# Side-chain swaps in a nanobody against a lipoprotein

The target is a lipoprotein: MKKLPHLIGYAVVAATAGLIASCGTTVDSSDHTKHESSSAPSTTRTAGTPSAADVLGPPGVVPLTTPQPPAKLIVDPPIPEALAKGQVFIQYRAENLRIEPVFGPEALKVTPRIGHIHVVVDGAPWHWADASGEPVILVGLPPGPHKVEIILADANHHPLDHVTADFVVP

The starting nanobody, numbered sequentially like the target, is: ELQLVESGGGLVQAGGSLTVSCAASGFAVRDYPMHWSRQAPGKERELVATISPFGTIYYADTVKGRFTISRDNAKNTLYLQMNSLKPEDTAMYYCARTSLSLPLEIYWGQGTQVTVSG

This is the structural model for those sequences.
Amino acid sequence: MKKLPHLIGYAVVAATAGLIASCGTTVDSSDHTKHESSSAPSTTRTAGTPSAADVLGPPGVVPLTTPQPPAKLIVDPPIPEALAKGQVFIQYRAENLRIEPVFGPEALKVTPRIGHIHVVVDGAPWHWADASGEPVILVGLPPGPHKVEIILADANHHPLDHVTADFVVP
Amino acid sequence: ELQLVESGGGLVQAGGSLTVSCAASGFAVRDYPMHWSRQAPGKERELVATISPFGTIYYADTVKGRFTISRDNAKNTLYLQMNSLKPEDTAMYYCARTSLSLPLEIYWGQGTQVTVSG
């Protein structure tokens, strides 16, 4: 419980904007331990109601028995127009990894690979996991130079790739 | 068992140099965010330098250009090379590891004293 107080000095970080995985899903892999065989469904269906597959398309999750291609993080520079107003918007995407708010060792078996990012501002020892897939938004940073490291991680928080964004807040 | 053991502190004259070390066990330093912090008497503990698992480094403005953080992954050891030391650098220096997940947990060593005289 021993925190560094002055590391909180610019904690006006928009982590709450789009931060979903702030341990709201601490249920890591207890999902299937009670998978009893009564999951065989009745196929009775109301006519005219489209199924989830009809609306959403096929699920992207398939068990994998072969190695996956390496995951890669691609990060754009902060959007200049927002940065000029002191607001940092950083768009990113991942290759060979889906951003999903599912965590734990059993989630490592999912294909295509799932994971999330971690955001580290100015080397702070605190950081957060972001599984929203939305741009990273930082507000309230003091004027001057800043460094943000975005770390791509698998579903069990192992680092896979990273990009550093350097910028100046006016 | 997870351990962080700092060493290398001591008395040094202003303008001098000193390297402190942090020997880690129970985990690999390359896999975790690692940092040095310091606490002077009567003051709050403050961040000095960090190194991410990918080697991304940050320095506090008060030490930038004078201090160097590094790690030796084969020895599982974190270092802080301190040059051009000033009396205001006098503090207990702590090595720390930050958790990879939330909630955030920081694991601290017991510290090593650095005293800069003159």

Every structure and change in binding here comes from a computational model, not from measurement.

Trial 1. His35Phe in CDR1 comes with Thr50Lys and Pro53Asn in CDR2. The original residues rest against the target's Pro125, Gly123 and Pro159, respectively. Predicted binding deteriorates, so the starting design remains the reference, the best so far and the base for each new trial. The variant cannot be placed reliably on the target, and no single swap can be blamed.

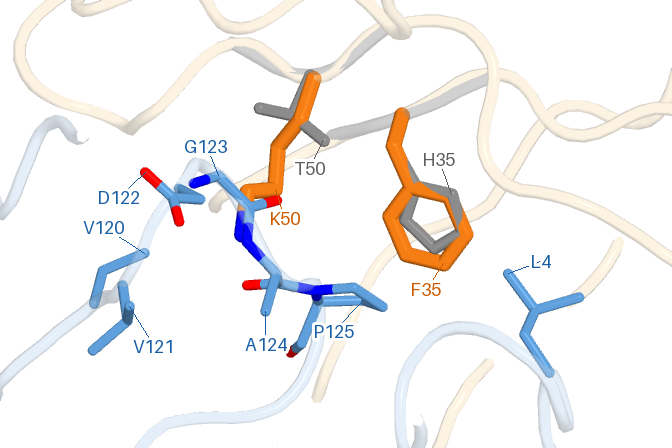
Thr50Lys and His35Phe overlaid on the reference pose near Gly123 and Pro125, with old side chains gray, new ones orange and target residues blue. Dashes in these pictures mark polar contacts in a single prediction; only those that persist from model to model count as bonds in the text.

Trial 2. Ser101Tyr enlarges a CDR3 residue that lies against the target's His157. With it in place, the binder is predicted to underperform the reference. No dependable pose emerges; perhaps the loop, as it sits in this design, cannot accommodate the ring.

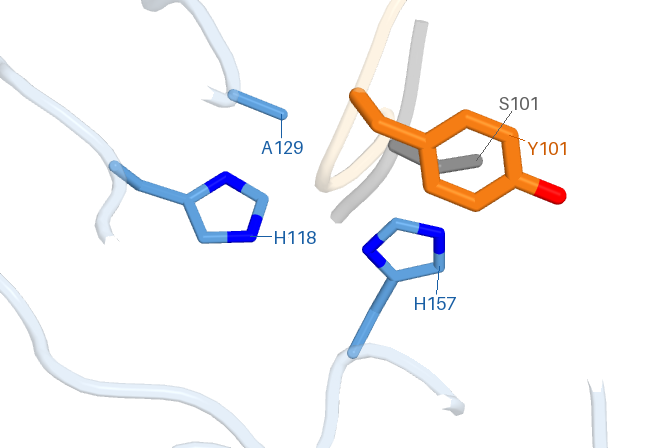
Ser101Tyr with target His118, Ala129 and His157.

Trial 3. Tyr58Ser, Ser101Asp and Leu102Gln come together. Tyr58 leans on the target's Asp122 and Gly123, Ser101 meets its His157, and Leu102 grazes its Ala129. Introduce all three and the model gives no real shift in binding, so the reference stays. The pose moves, Ser58 only brushes its neighbours, and the binder's Ile106 leaves target Pro125. Asp101 keeps the histidine contact, while Gln102 stays peripheral. The ring at 58 seems dispensable in this combination.

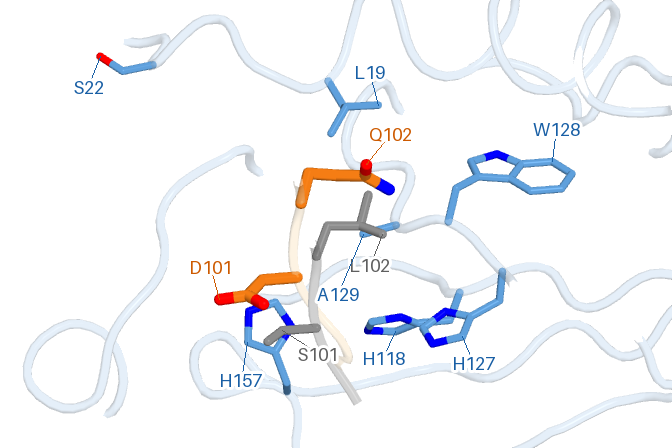
Leu102Gln and Ser101Asp with target His127, Trp128, Ala129 and His157.

Trial 4. Thr56Gly removes a side chain that hydrogen-bonds to target Glu149, while Ser101Trp and Leu102Tyr put rings beside target His157 and Ala129. Modelled binding worsens, and the pose is uncertain. Either the lost hydroxyl or the added bulk could be responsible.

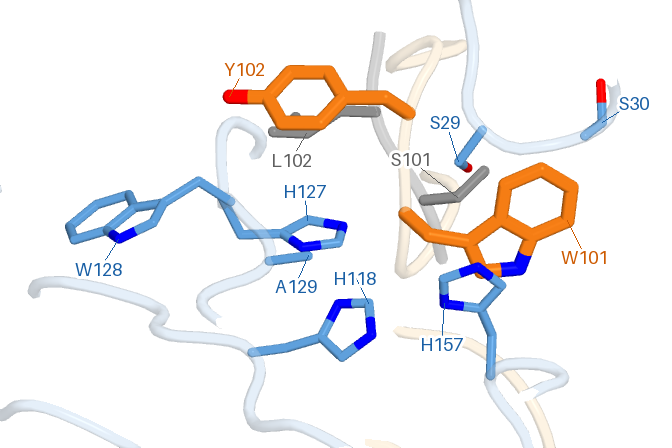
Ser101Trp and Leu102Tyr with target His127, Ala129 and His157.

Trial 5. Thr50Leu replaces the small polar residue that sits on target Gly123. The resulting binder falls short of the reference in the prediction and has no convincing placement. Glycine leaves its backbone exposed, which probably suits a short side chain with a hydroxyl better than a larger, greasy one.

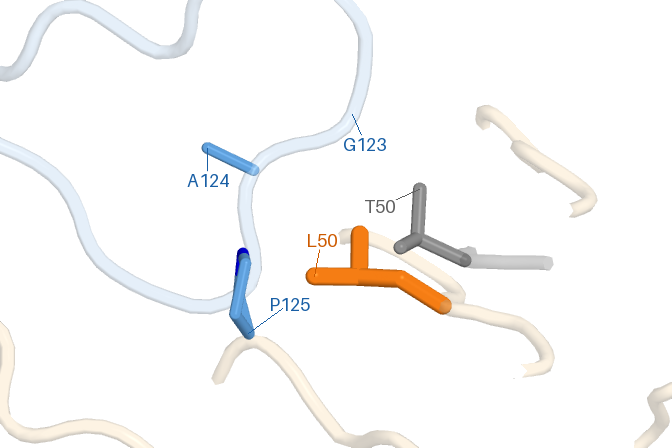
Thr50Leu with target Gly123, Ala124 and Pro125.

Trial 6. Phe54Lys changes the CDR2 ring that nestles against the target's Ile151 and its stretch from Pro159 to His162. Make this swap and you get a decline in predicted binding, with no trustworthy pose. A flexible, charged chain is likely a poor substitute for a flat, nonpolar ring here.

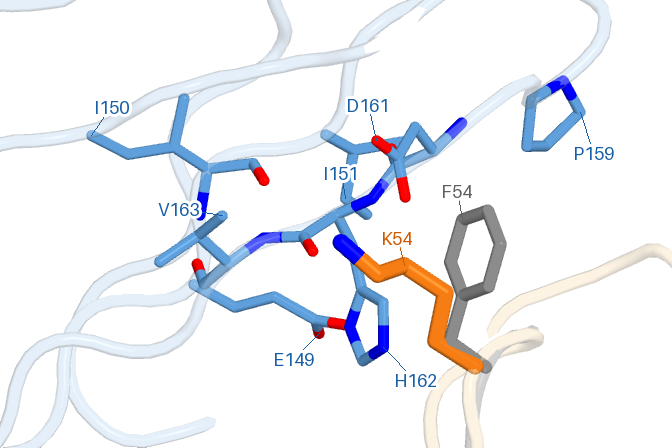
Phe54Lys overlaid on the reference pose near target Ile151, Pro159 and His162.

Trial 7. Thr98Phe alters a CDR3 residue that both touches target Pro125 and hydrogen-bonds to its backbone. Computed binding deteriorates, and the model cannot settle on a complex. Phenylalanine's side chain cannot make that bond, and it may be too large to fit.

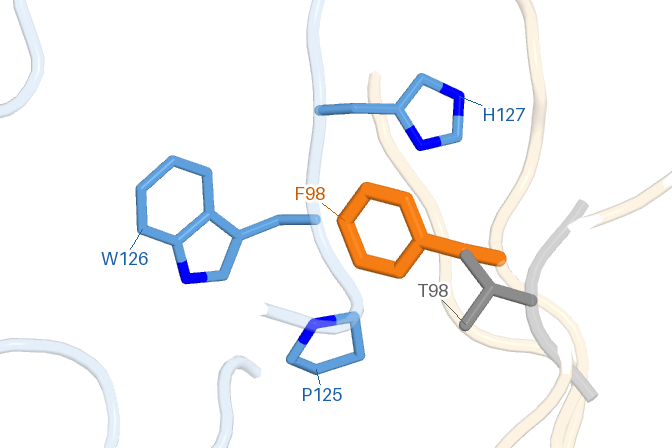
Thr98Phe with target Pro125, Trp126 and His127.

Trial 8. Thr56Phe and Ile57Tyr replace a hydrogen-bond partner of target Glu149 and a residue that skims target Lys147. With both in place, the binder is expected to underperform the reference. Its placement is unclear. Losing the threonine hydroxyl is a plausible cost, though the pair's effects cannot be separated.

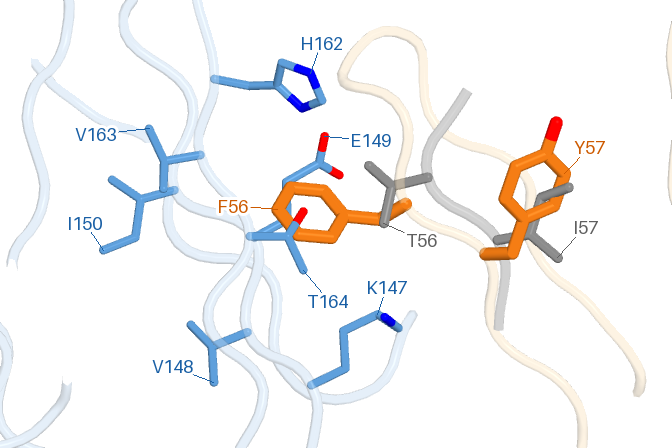
Thr56Phe and Ile57Tyr overlaid on the reference pose near target Lys147, Glu149 and His162.

Trial 9. Pro53Asp and Ser101Ala change the residues touching target Pro159 and His157. Introduce them and predicted binding drops, leaving no reliable structure to read. The binder's proline may help shape CDR2, but the alanine could also contribute.

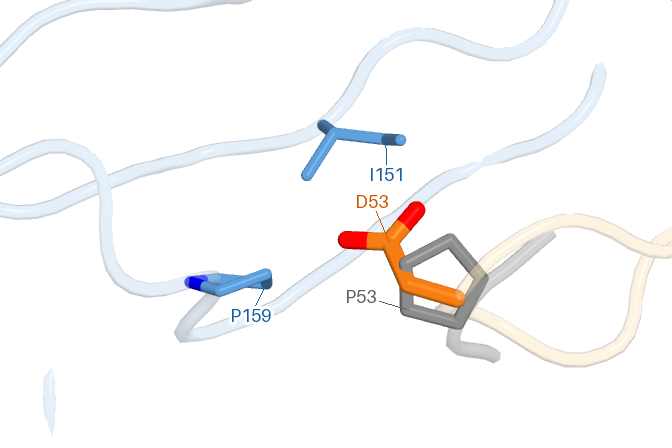
Pro53Asp overlaid on the reference pose near target Ile151 and Pro159.

Trial 10. Ser101Arg puts a long, positive side chain where serine meets target His157. Binding after this swap is predicted to weaken. With the pose unresolved, contacts cannot tell us whether length or charge is the problem.

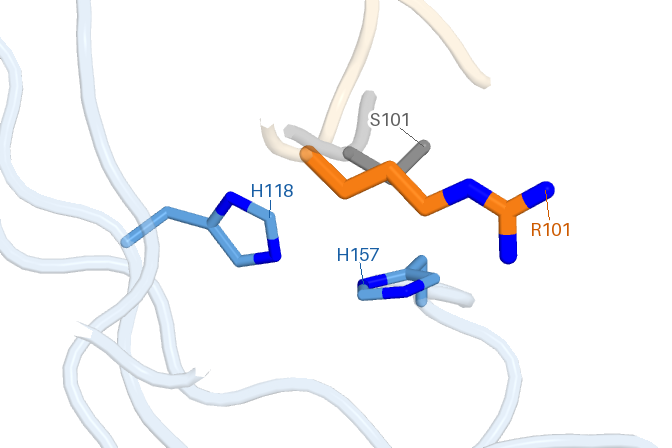
Ser101Arg with target His118 and His157.

Trial 11. Phe54Tyr adds a hydroxyl to the ring lying against target Ile151 and Pro159 through His162. In the model, this binder trails the reference and finds no clear pose. Taken with the lysine result, this suggests that the patch prefers a wholly nonpolar partner.

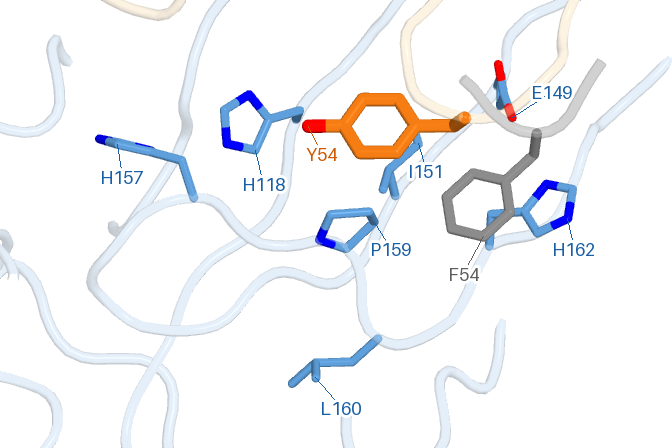
Phe54Tyr with target Ile151, Pro159, Leu160 and His162.

Trial 12. Leu104Asp puts a charge where CDR3 rests on target Trp126 and His127. What you get is essentially no shift in predicted binding, and the swap is not kept. Asp104 makes only glancing contact, but the binder's Leu100 settles against target His118, His127 and Pro159, which may offset the loss.

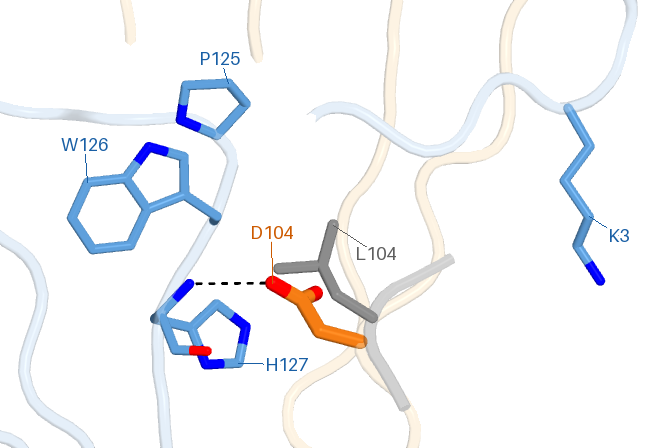
Leu104Asp with target Pro125, Trp126 and His127.

Trial 13. Pro53Arg, Ile57Asp and Ser101His replace residues that touch target Pro159, graze target Lys147 and meet target His157, respectively. Modelled binding deteriorates, and the starting design is still the reference. No firm pose is available to explain why, although every variant lacking the binder's Pro53 has fared poorly, always alongside other swaps.

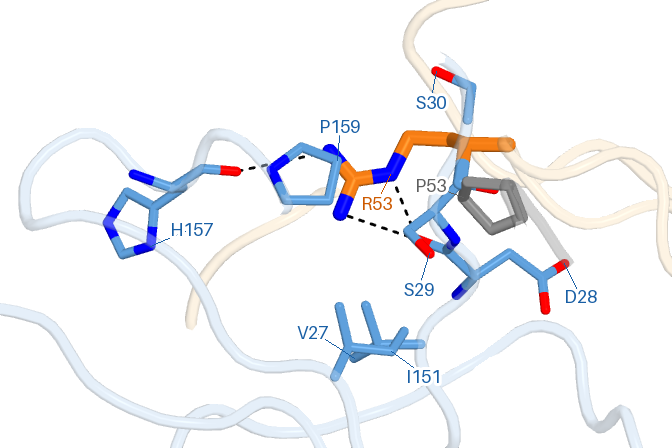
Pro53Arg with target Ile151, His157 and Pro159.

Trial 14. Arg30Ser and Pro33Leu both lie in CDR1. Arg30 has no lasting contact with the target, and Pro33 only just reaches its His127. With these in place, the binder is predicted to outperform the reference by a large margin and becomes the new reference. Leu33 fits against target Val120 and His127, while Ser30 stays unengaged. The pose shifts: the binder's Leu100 meets target Pro159 and uses its backbone to hydrogen-bond to target His157, and Leu102 reaches the target's Phe103. Leu33's nonpolar contact is an appealing explanation, but neither swap is tested alone.

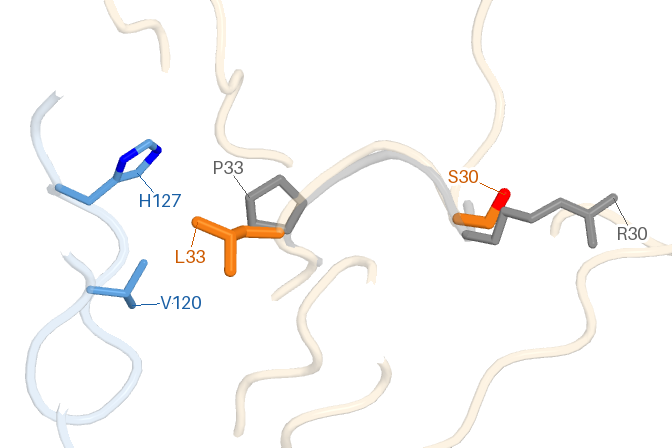
Pro33Leu and Arg30Ser with target Val120 and His127.

Trial 15. Tyr32Asn, Ser101Tyr and Ile106Val are made together. Tyr32 has no steady partner, Ser101 now only brushes target His157, and Ile106 sits on target Pro125. Introduce the three and you get an improvement in predicted binding, so all carry forward. Tyr101 lies against target Asn156 and His157 and hydrogen-bonds to His158. Val106 keeps the proline contact, and Asn32 remains free. The binder's Leu100 gains target His127, and its Leu104 trades target Trp126 for Trp128. Ser101Tyr alone was unfavorable in trial 2, so the shifted pose or the accompanying swaps may be what lets the ring fit.

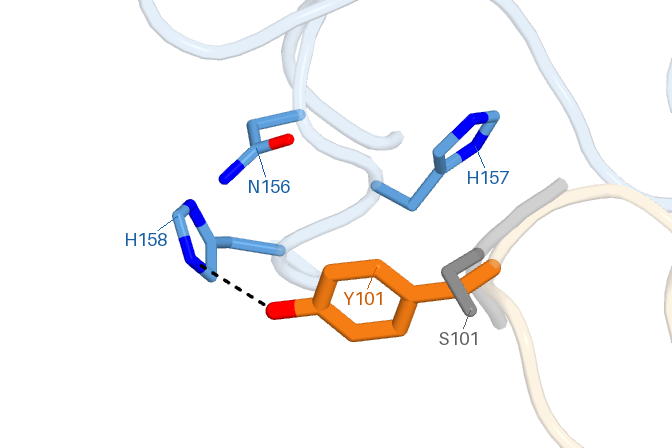
Ser101Tyr with target Asn156, His157 and His158.

Trial 16. Tyr58Phe removes a hydroxyl beside target Asp122 and Gly123, and Val106Ser adds one at target Pro125. Computed binding remains comparable, and the reference is unchanged. Phe58 keeps the ring's contacts, and Ser106 hydrogen-bonds to the proline's backbone. As the pose shifts, the binder's Ser99 and Pro103 engage target His127, while its Leu47 leaves target Pro125 and its Tyr101 leaves target Asn156. These and other gains and losses appear to cancel.

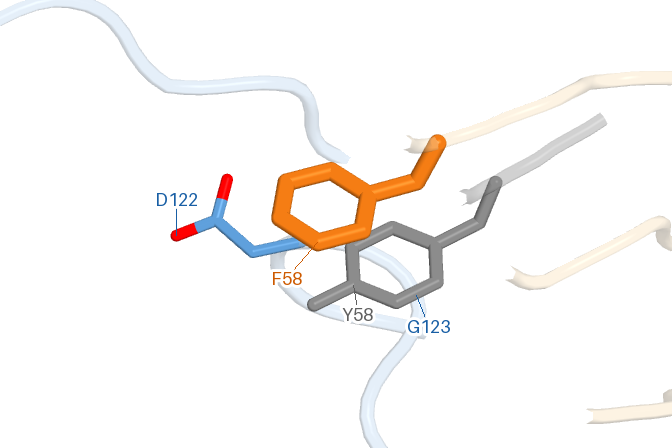
Tyr58Phe with target Asp122 and Gly123.

Trial 17. Leu102Pro changes a CDR3 residue that now rests on target His157. With proline there, the binder beats the reference in the prediction and takes its place. Pro102 keeps the same contact, and Tyr101 loses its hydrogen bond to target His158, so the contacts do not explain the gain. Proline may stiffen the loop in a useful shape.

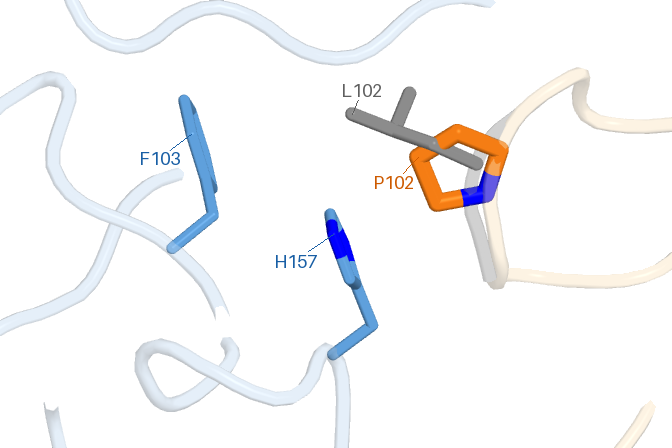
Leu102Pro with target Phe103 and His157.

Trial 18. Thr50Ser, Thr56Phe and Tyr58Asp rework CDR2. Thr50 hydrogen-bonds to the backbone of target Gly123, Thr56 bonds to target Glu149 and His162, and Tyr58 covers target Asp122 and Gly123. Make these swaps and predicted binding declines, so none is kept. Ser50 still touches the glycine and Phe56 lies across target Lys147, Glu149 and Thr164, but the threonines' hydrogen bonds are gone. Asp58 forms a salt bridge with target Lys2, yet sits near the target's negative Asp122, and the binder's Leu47 loses target Pro125. Lost bonds and charge repulsion probably outweigh the new contacts.

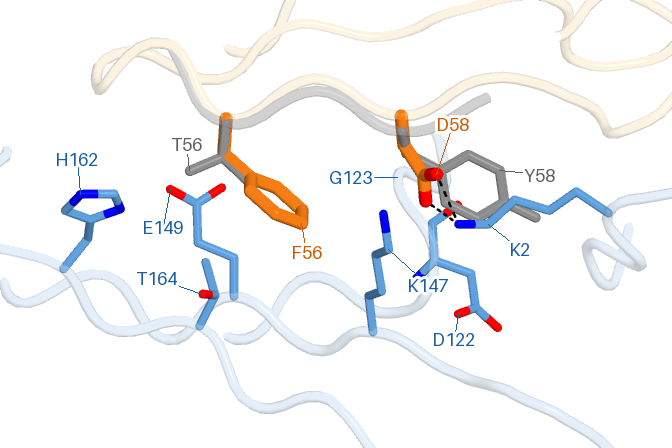
Thr56Phe and Tyr58Asp with target Lys2, Asp122, Lys147 and Glu149.

The best design overall is the one from trial 17, which carries Arg30Ser, Tyr32Asn, Pro33Leu, Ser101Tyr, Leu102Pro and Ile106Val. It is predicted to bind far better than the start, and its interface is modelled with confidence.

Its sequence is: ELQLVESGGGLVQAGGSLTVSCAASGFAVSDNLMHWSRQAPGKERELVATISPFGTIYYADTVKGRFTISRDNAKNTLYLQMNSLKPEDTAMYYCARTSLYPPLEVYWGQGTQVTVSG

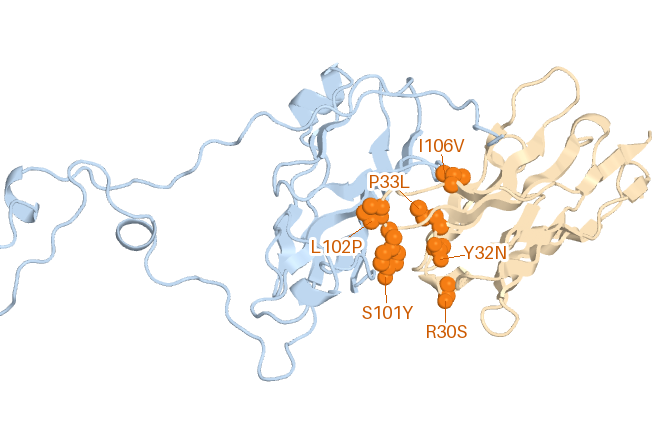
The final complex, with the target pale blue, the binder pale orange and side chains that differ from the start as orange spheres.

So what does this target want? In the binder's CDR2, the predictions favor a nonpolar ring, Phe54, against target Ile151 and Pro159 through His162. Around it they favor small side chains with hydroxyls: Thr50 for the backbone of target Gly123, and Ser52 and Thr56 for target Glu149. The target's Pro125 is another anchor, surrounded by the binder's His35, Leu47, Val106 and hydrogen-bonding Thr98.

The predicted gains come with nonpolar Leu33 against target Val120 and His127, and with aromatic Tyr101 and rigid Pro102 at target His157, though only the proline is tested alone. Next to them, the binder's Leu100 spans target His118, His127 and Pro159. Binder positions 58, 104 and 106 look more forgiving.

The predictions argue against polar groups at binder position 54 and bulky replacements for Thr50 or Thr98. More tentatively, they disfavor losing Pro53 or Thr56, or placing a negative charge beside target Asp122. Large side chains at 101 fare poorly in the starting design, so a ring there is favored only with suitable changes around it.